Researcher: The target is an endo-1,4-beta-xylanase from Spirulinales.

Target sequence: MLRFPQHIQSTYWQLRIDMSPIPPNFKFGTAVHPGQLKNNPRYRQILQEEFNLLIPENALKCGWVCQTPNTYNFQAADRIVEFAQQHNQAVRGHVLCWHMGYAPWMKKLTTLELEKVLRDYIFATVERYKGQCYAWDVISEAINDKGRPRPSIWSAIEGYIPKCFQWARQADPDAQLIYNVSFEKARSREPE

Starting minibinder: MEEEIINLVKNLFNDLDAFDKLADFLEKHGGKETVELIKMIKEMRKEDGFDKPYLISLLGDAVAMAFGDDDDGELFKNFVKEFPDFFKRR

Here is the predicted structure of the unmutated complex.
Amino acid sequence: MLRFPQHIQSTYWQLRIDMSPIPPNFKFGTAVHPGQLKNNPRYRQILQEEFNLLIPENALKCGWVCQTPNTYNFQAADRIVEFAQQHNQAVRGHVLCWHMGYAPWMKKLTTLELEKVLRDYIFATVERYKGQCYAWDVISEAINDKGRPRPSIWSAIEGYIPKCFQWARQADPDAQLIYNVSFEKARSREPE
Amino acid sequence: MEEEIINLVKNLFNDLDAFDKLADFLEKHGGKETVELIKMIKEMRKEDGFDKPYLISLLGDAVAMAFGDDDDGELFKNFVKEFPDFFKRR
Repeated sequence: MLRFPQHIQSTYWQLRIDMSPIPPNFKFGTAVHPGQLKNNPRYRQILQEEFNLLIPENALKCGWVCQTPNTYNFQAADRIVEFAQQHNQAVRGHVLCWHMGYAPWMKKLTTLELEKVLRDYIFATVERYKGQCYAWDVISEAINDKGRPRPSIWSAIEGYIPKCFQWARQADPDAQLIYNVSFEKARSREPE
Repeated sequence: MEEEIINLVKNLFNDLDAFDKLADFLEKHGGKETVELIKMIKEMRKEDGFDKPYLISLLGDAVAMAFGDDDDGELFKNFVKEFPDFFKRR
């Protein structure tokens, strides 16, 4: 009982209740951080014993994958997906297009350049994990707490929401594609 | 140990000066993967209306990568040297 990972404490409380027998088709997921997978045996033990779904917290976000122009950094996401495959755990990709999930260099692009960058990132990312990620959060938090479109750098791209879904579907015909509308506790806001 | 570094990351939500100092430390002493992430974090930190919880989450990942790869303890020795009073605080 040496160490309880503090960066997953709240999720662990939910899944600690779920340590009793779990129905085979029911998923308990946790956010996963790549640095702990390499050198923390206790973290690896908890992940494989307590959860059947792994969700990369930041490693698949466009800003992370595309930290520098014209290169993709999949090292962190690869560690998580490889771990999940070795332990027969499902992976949900999170998140292809999110208002904060950009790299700062992308703000200097024209709209046409930005659309190409987003499209190419979605194809590269989803195709890479085809057959390994059963689902993708394609869009998250595109609607604010008052039910209105949330502005972002992606808003410059006409029709960006349906485009992201079309690109993700073209990249993986089989994966579940999710529109994530956040009314979650993390925001704690009353709609009008 | 790792607990104290984790507590530093948790306290960064309340102290942007500590955030900036830790980011600078990791840029100076971190490996290539850590430095690349830190450079992006620092650029985002300069933006008007930056999202503090997200940047703290990214810095936490940078910390976990850097200290998780610190097989020889050299990064930790440098941390203690540059932040000698960190372990004496409340």

All structures and binding outcomes here are computed predictions, not measurements.

What happens when the binder takes L58K and A64L?

Modeller: Predicted binding is much weaker. In the binder's fourth helix, L58 rests against target N58 and W64, and A64 against target G35. The mutant has no reliable placement. Lysine may put a charge against an aromatic ring, and leucine may crowd a close approach, but their effects cannot be separated.

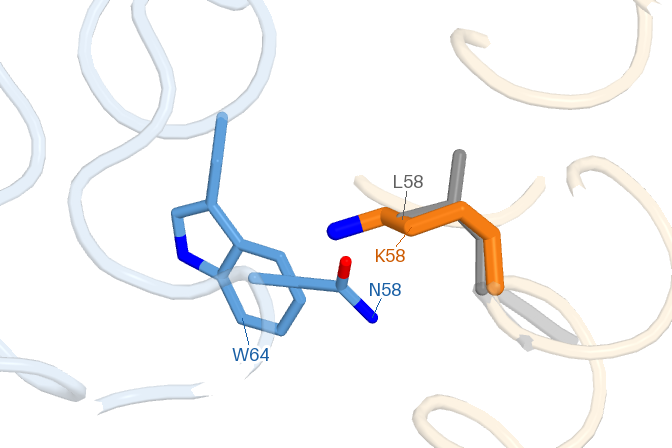
L58K overlaid on the earlier pose, with the old side chain gray, the new one orange, and target N58 and W64 blue. Only one of the repeated predictions is pictured each time, with dashes for its possible hydrogen bonds; a bond that most other predictions lack is treated as absent in the text.

Researcher: What about E43Q, D51P and D69E?

Modeller: They are predicted to impair binding severely. Binder E43 originally touches target P104, while loop residues D51 and D69 respectively touch target M100 and form a salt bridge with target K38. No dependable complex emerges afterwards. Proline could restrict the loop, or the longer glutamate could misplace its charge.

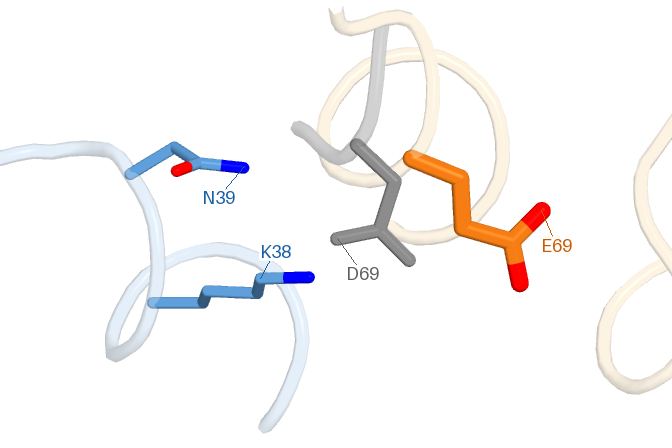
D69E overlaid on the earlier pose, beside target K38 and N39.

Researcher: And A62V with A64S?

Modeller: Predicted binding is stronger, and this mutant becomes the working design. In helix 4, A62 has no steady contact, whereas valine reaches target W64. S64 only grazes target G35 and Q36. Binder L37 also gains contact with target Q67, and binder M65 with target P34 and A76. The gain may reflect this broader fit, and neither mutation can take sole credit.

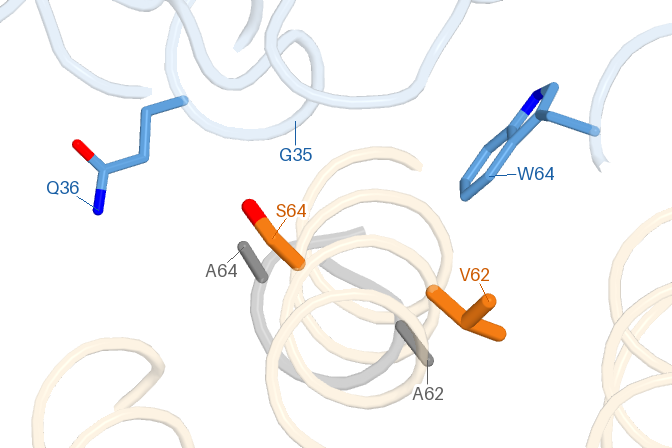
A64S and A62V with target G35, Q36 and W64.

Researcher: How do E33D, F50Y and V62A fare?

Modeller: Predicted binding weakens, so they are dropped. In helix 3, E33 lies against target Q75, while the shorter aspartate only brushes that area. The binder's loop residue F50 touches target M100 and Y102, but tyrosine makes no steady contact here. A62 scarcely reaches target W64. All three sites loosen, and any could contribute.

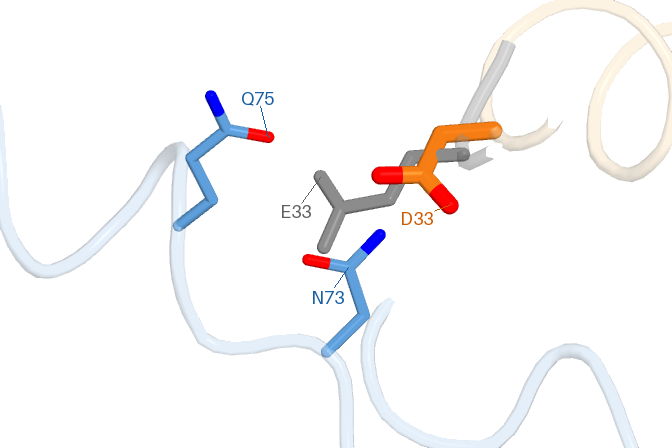
E33D with target N73 and Q75.

Researcher: What do G31K, E36P and F50Y give?

Modeller: They are predicted to improve binding, and all three enter the working design. This time Y50 keeps phenylalanine's contacts with target M100 and Y102 and adds a hydrogen bond to the Y102 backbone. In helix 3, position 31 has no steady contact before or after, and P36 only skims target Q67 and T68, where E36 leans on T68. Binder D71 loses its salt bridge to target K38. The new hydrogen bond plausibly helps, but F50Y also occurs in the previous mutant, so its value seems to depend on its companions.

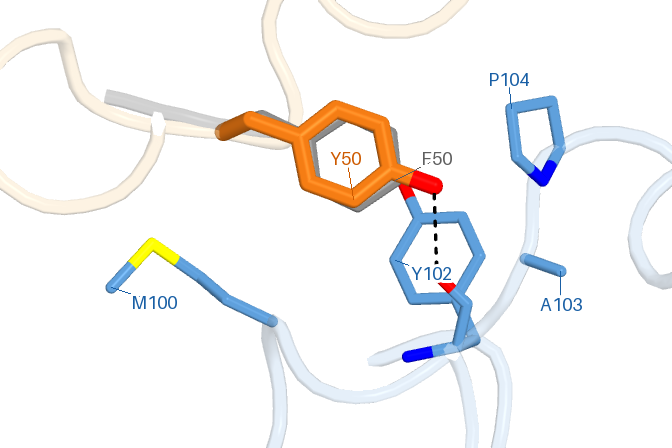
F50Y with target M100, Y102, A103 and P104.

Researcher: What about E47D, D61Q and G68K?

Modeller: Predicted binding is far weaker, with no trustworthy pose. In the working design, loop residue E47 pairs with target K107. In helix 4, D61 hydrogen-bonds to target H33 and N58 and touches target W64, while G68 makes a backbone hydrogen bond to target N39. Glutamine may be too long for aspartate's polar site, and lysine may not fit where glycine sits.

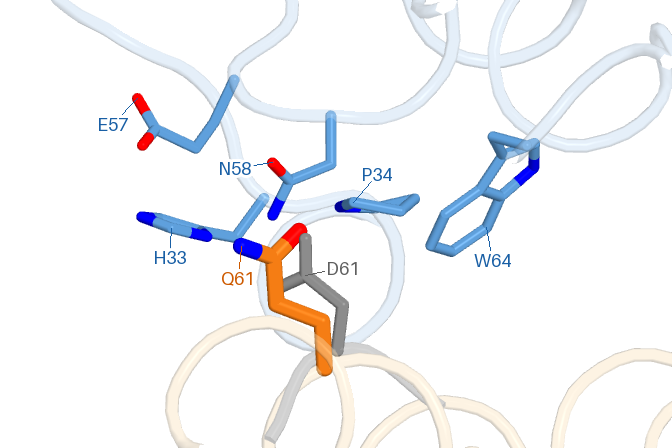
D61Q overlaid on the earlier pose, near target H33, N58 and W64.

Researcher: And E2L with E47Q?

Modeller: A large loss of binding is predicted. E2, in the binder's first helix, hydrogen-bonds to target Q36, whereas leucine has no steady partner. Neutral Q47 gives up the salt bridge to target K107 and, in a different binding pose, hydrogen-bonds to target Q36 and touches N40. One or both glutamates may help set the binder's orientation.

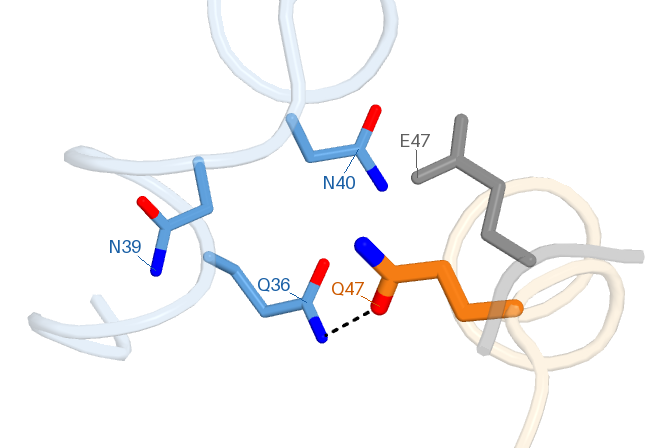
E47Q with target Q36, N39 and N40, the old binder overlaid on the new pose.

Researcher: How does the mutant with D61Y, G68T and D69S do?

Modeller: Its predicted binding is much weaker, and its placement is uncertain. A bulky tyrosine probably cannot reproduce D61's hydrogen bonds to target H33 and N58. Threonine adds a branched side chain beside target N39, and serine removes the charge that pairs with target K38.

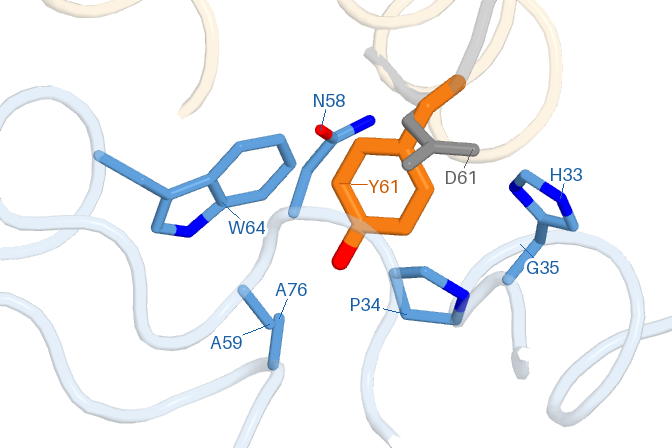
D61Y overlaid on the earlier pose, among target H33, P34, N58 and W64.

Researcher: What if D61Y comes with Y50W and G68I?

Modeller: This too is predicted to impair binding greatly, leaving no credible complex. Each mutation enlarges a contacting residue: Y50 against target M100 and Y102, D61 against target H33 and N58, and G68 beside target N39. Crowding is a reasonable inference, though its location is unresolved.

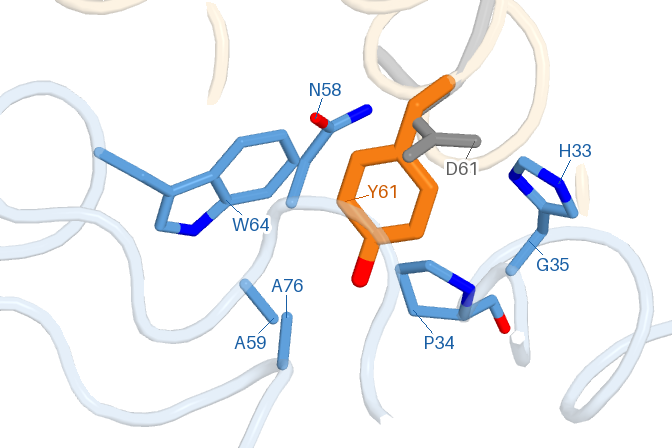
D61Y overlaid on the earlier pose, with target H33, G35, N58 and W64.

Researcher: And Y54D with D61A?

Modeller: Predicted binding falls sharply. Y54, in helix 4, lies against target K61, W98 and M100, a largely nonpolar surface that should suit a ring better than a short, charged aspartate. Alanine cannot make D61's side-chain hydrogen bonds. The mutant cannot be placed reliably, so these explanations rest on the old contacts.

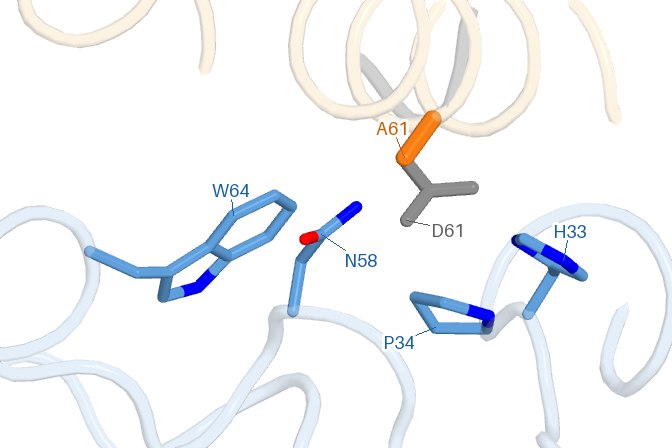
D61A overlaid on the earlier pose, near target H33, P34, N58 and W64.

Researcher: What comes of Y50V and S57L?

Modeller: Much weaker binding is predicted, again without a settled pose. Valine lacks the ring and hydroxyl that Y50 offers target M100 and Y102. In helix 4, S57 hydrogen-bonds to target N58, and leucine substitutes a larger, nonpolar group. Either change could be costly.

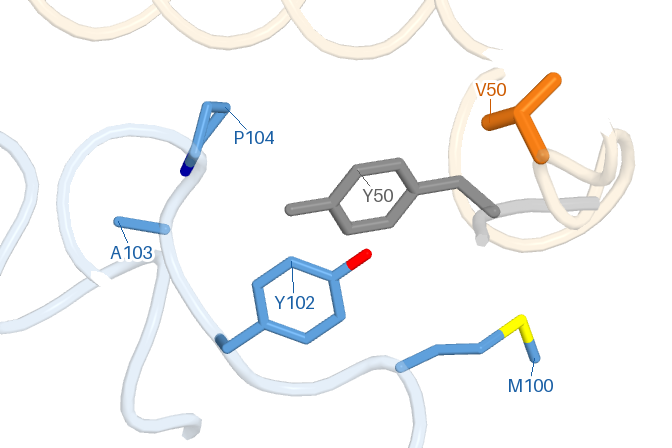
Y50V overlaid on the earlier pose, beside target M100 and Y102.

Researcher: How about E43D and E47D?

Modeller: Predicted binding is essentially unchanged, so the working design stays. Shortening E43 in helix 3 leaves only a glancing contact with target P104. D47 keeps the salt bridge to target K107 and adds a hydrogen bond to target Y102. Either acid seems acceptable at binder position 47, which suggests that D61Q or G68K drives the earlier loss involving E47D.

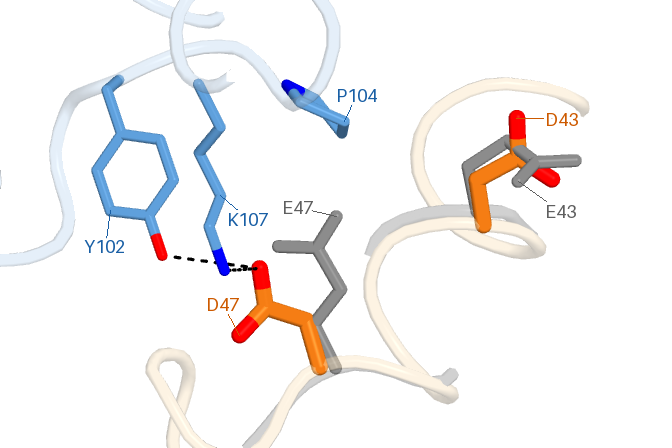
E47D and E43D with target Y102, P104 and K107.

Researcher: What do V62A, L75V and F86L do?

Modeller: They are predicted to improve binding, and this mutant becomes the working design. A62 retains little of valine's contact with target W64. Binder positions 75, in helix 5, and 86, in a loop, have no steady target contact before or after. Elsewhere, binder L37 and D69 gain backbone hydrogen bonds to target Q67 and K38, respectively, and binder M65 reaches target R79. The mutated residues' own contacts do not explain the gain; a small adjustment within the binder might.

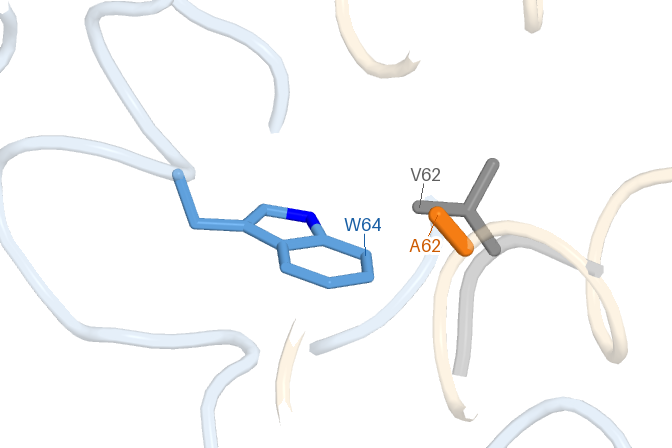
V62A with target W64.

Researcher: And P36L, L58V and G68R?

Modeller: Predicted binding is far weaker, and no convincing pose remains. Binder P36 only brushes target Q67 and T68, but L58 nestles against target N58 and W64, which the shorter valine may struggle to reach. Arginine at binder position 68 could disturb the backbone hydrogen bond to target N39 and bring positive charge near target K38 and R79.

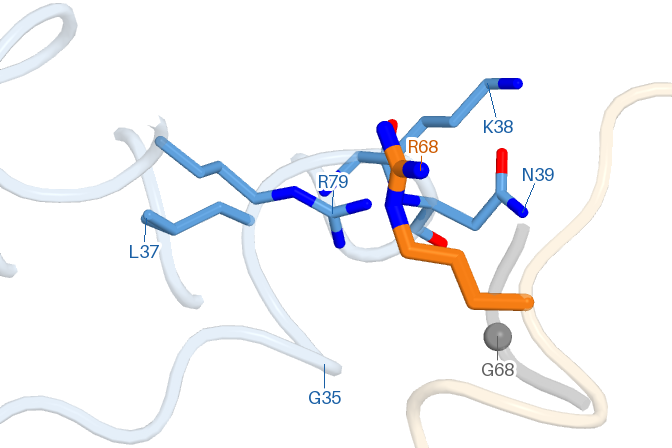
G68R overlaid on the earlier pose, near target K38, N39 and R79.

Researcher: What about G49N, Y50I and M65S?

Modeller: They are predicted to impair binding heavily. Binder loop position 49 stays marginal, while I50 loses tyrosine's hold on target M100 and Y102. In helix 4, M65 spans target P34, G35, W64, A76 and R79; serine instead makes a backbone hydrogen bond to target K38. Binder G68 and D69 lose their backbone hydrogen bonds, and D69 its salt bridge to target R79. A new hydrogen bond from binder E47 to target Y102 apparently cannot compensate.

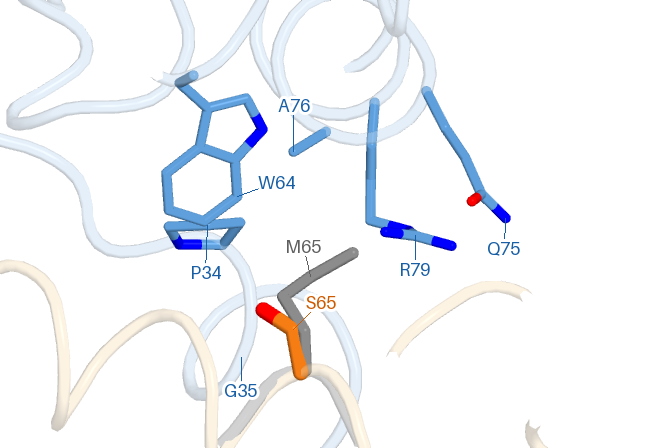
M65S with target P34, G35, W64, A76 and R79.

Researcher: Which design is best overall?

Modeller: The one carrying G31K, E36P, F50Y, A64S, L75V and F86L, with position 62 back to alanine. Its predicted binding is much stronger than the starting design's, and its interface is modelled with confidence.

Final sequence: MEEEIINLVKNLFNDLDAFDKLADFLEKHGKKETVPLIKMIKEMRKEDGYDKPYLISLLGDAVSMAFGDDDDGEVFKNFVKEFPDLFKRR

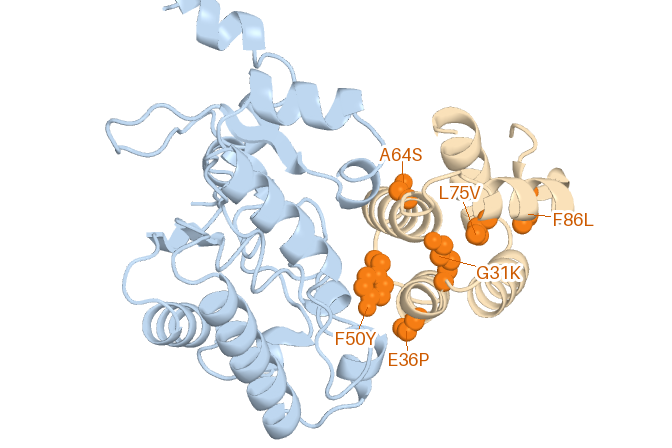
The final complex, with the target pale blue, the binder pale orange, and side chains that differ from the start as orange spheres.

Researcher: What does this target want from a binder?

Modeller: The predictions favor nonpolar side chains around target W64, supplied by binder L37, L58 and M65, and against target P104, supplied by binder M40 and M44. They favor aromatic rings beside target M100: binder Y54, and Y50 with its hydrogen bond to the target's Y102 backbone.

Short polar residues, binder S57 and D61, suit the site formed by target H33 and N58, and binder G68 suits the approach to target N39. Acids complement the target's positive charges: in the final design, binder E47, D69 and D71 pair with target K107, R79 and K38, respectively.

The predictions disfavor mutants that replace binder D61 or L58, enlarge G68, shrink M65, or remove the rings at 50 and 54. Since every mutant combines changes, these preferences are inferred from groups of mutations and remain uncertain for any single position.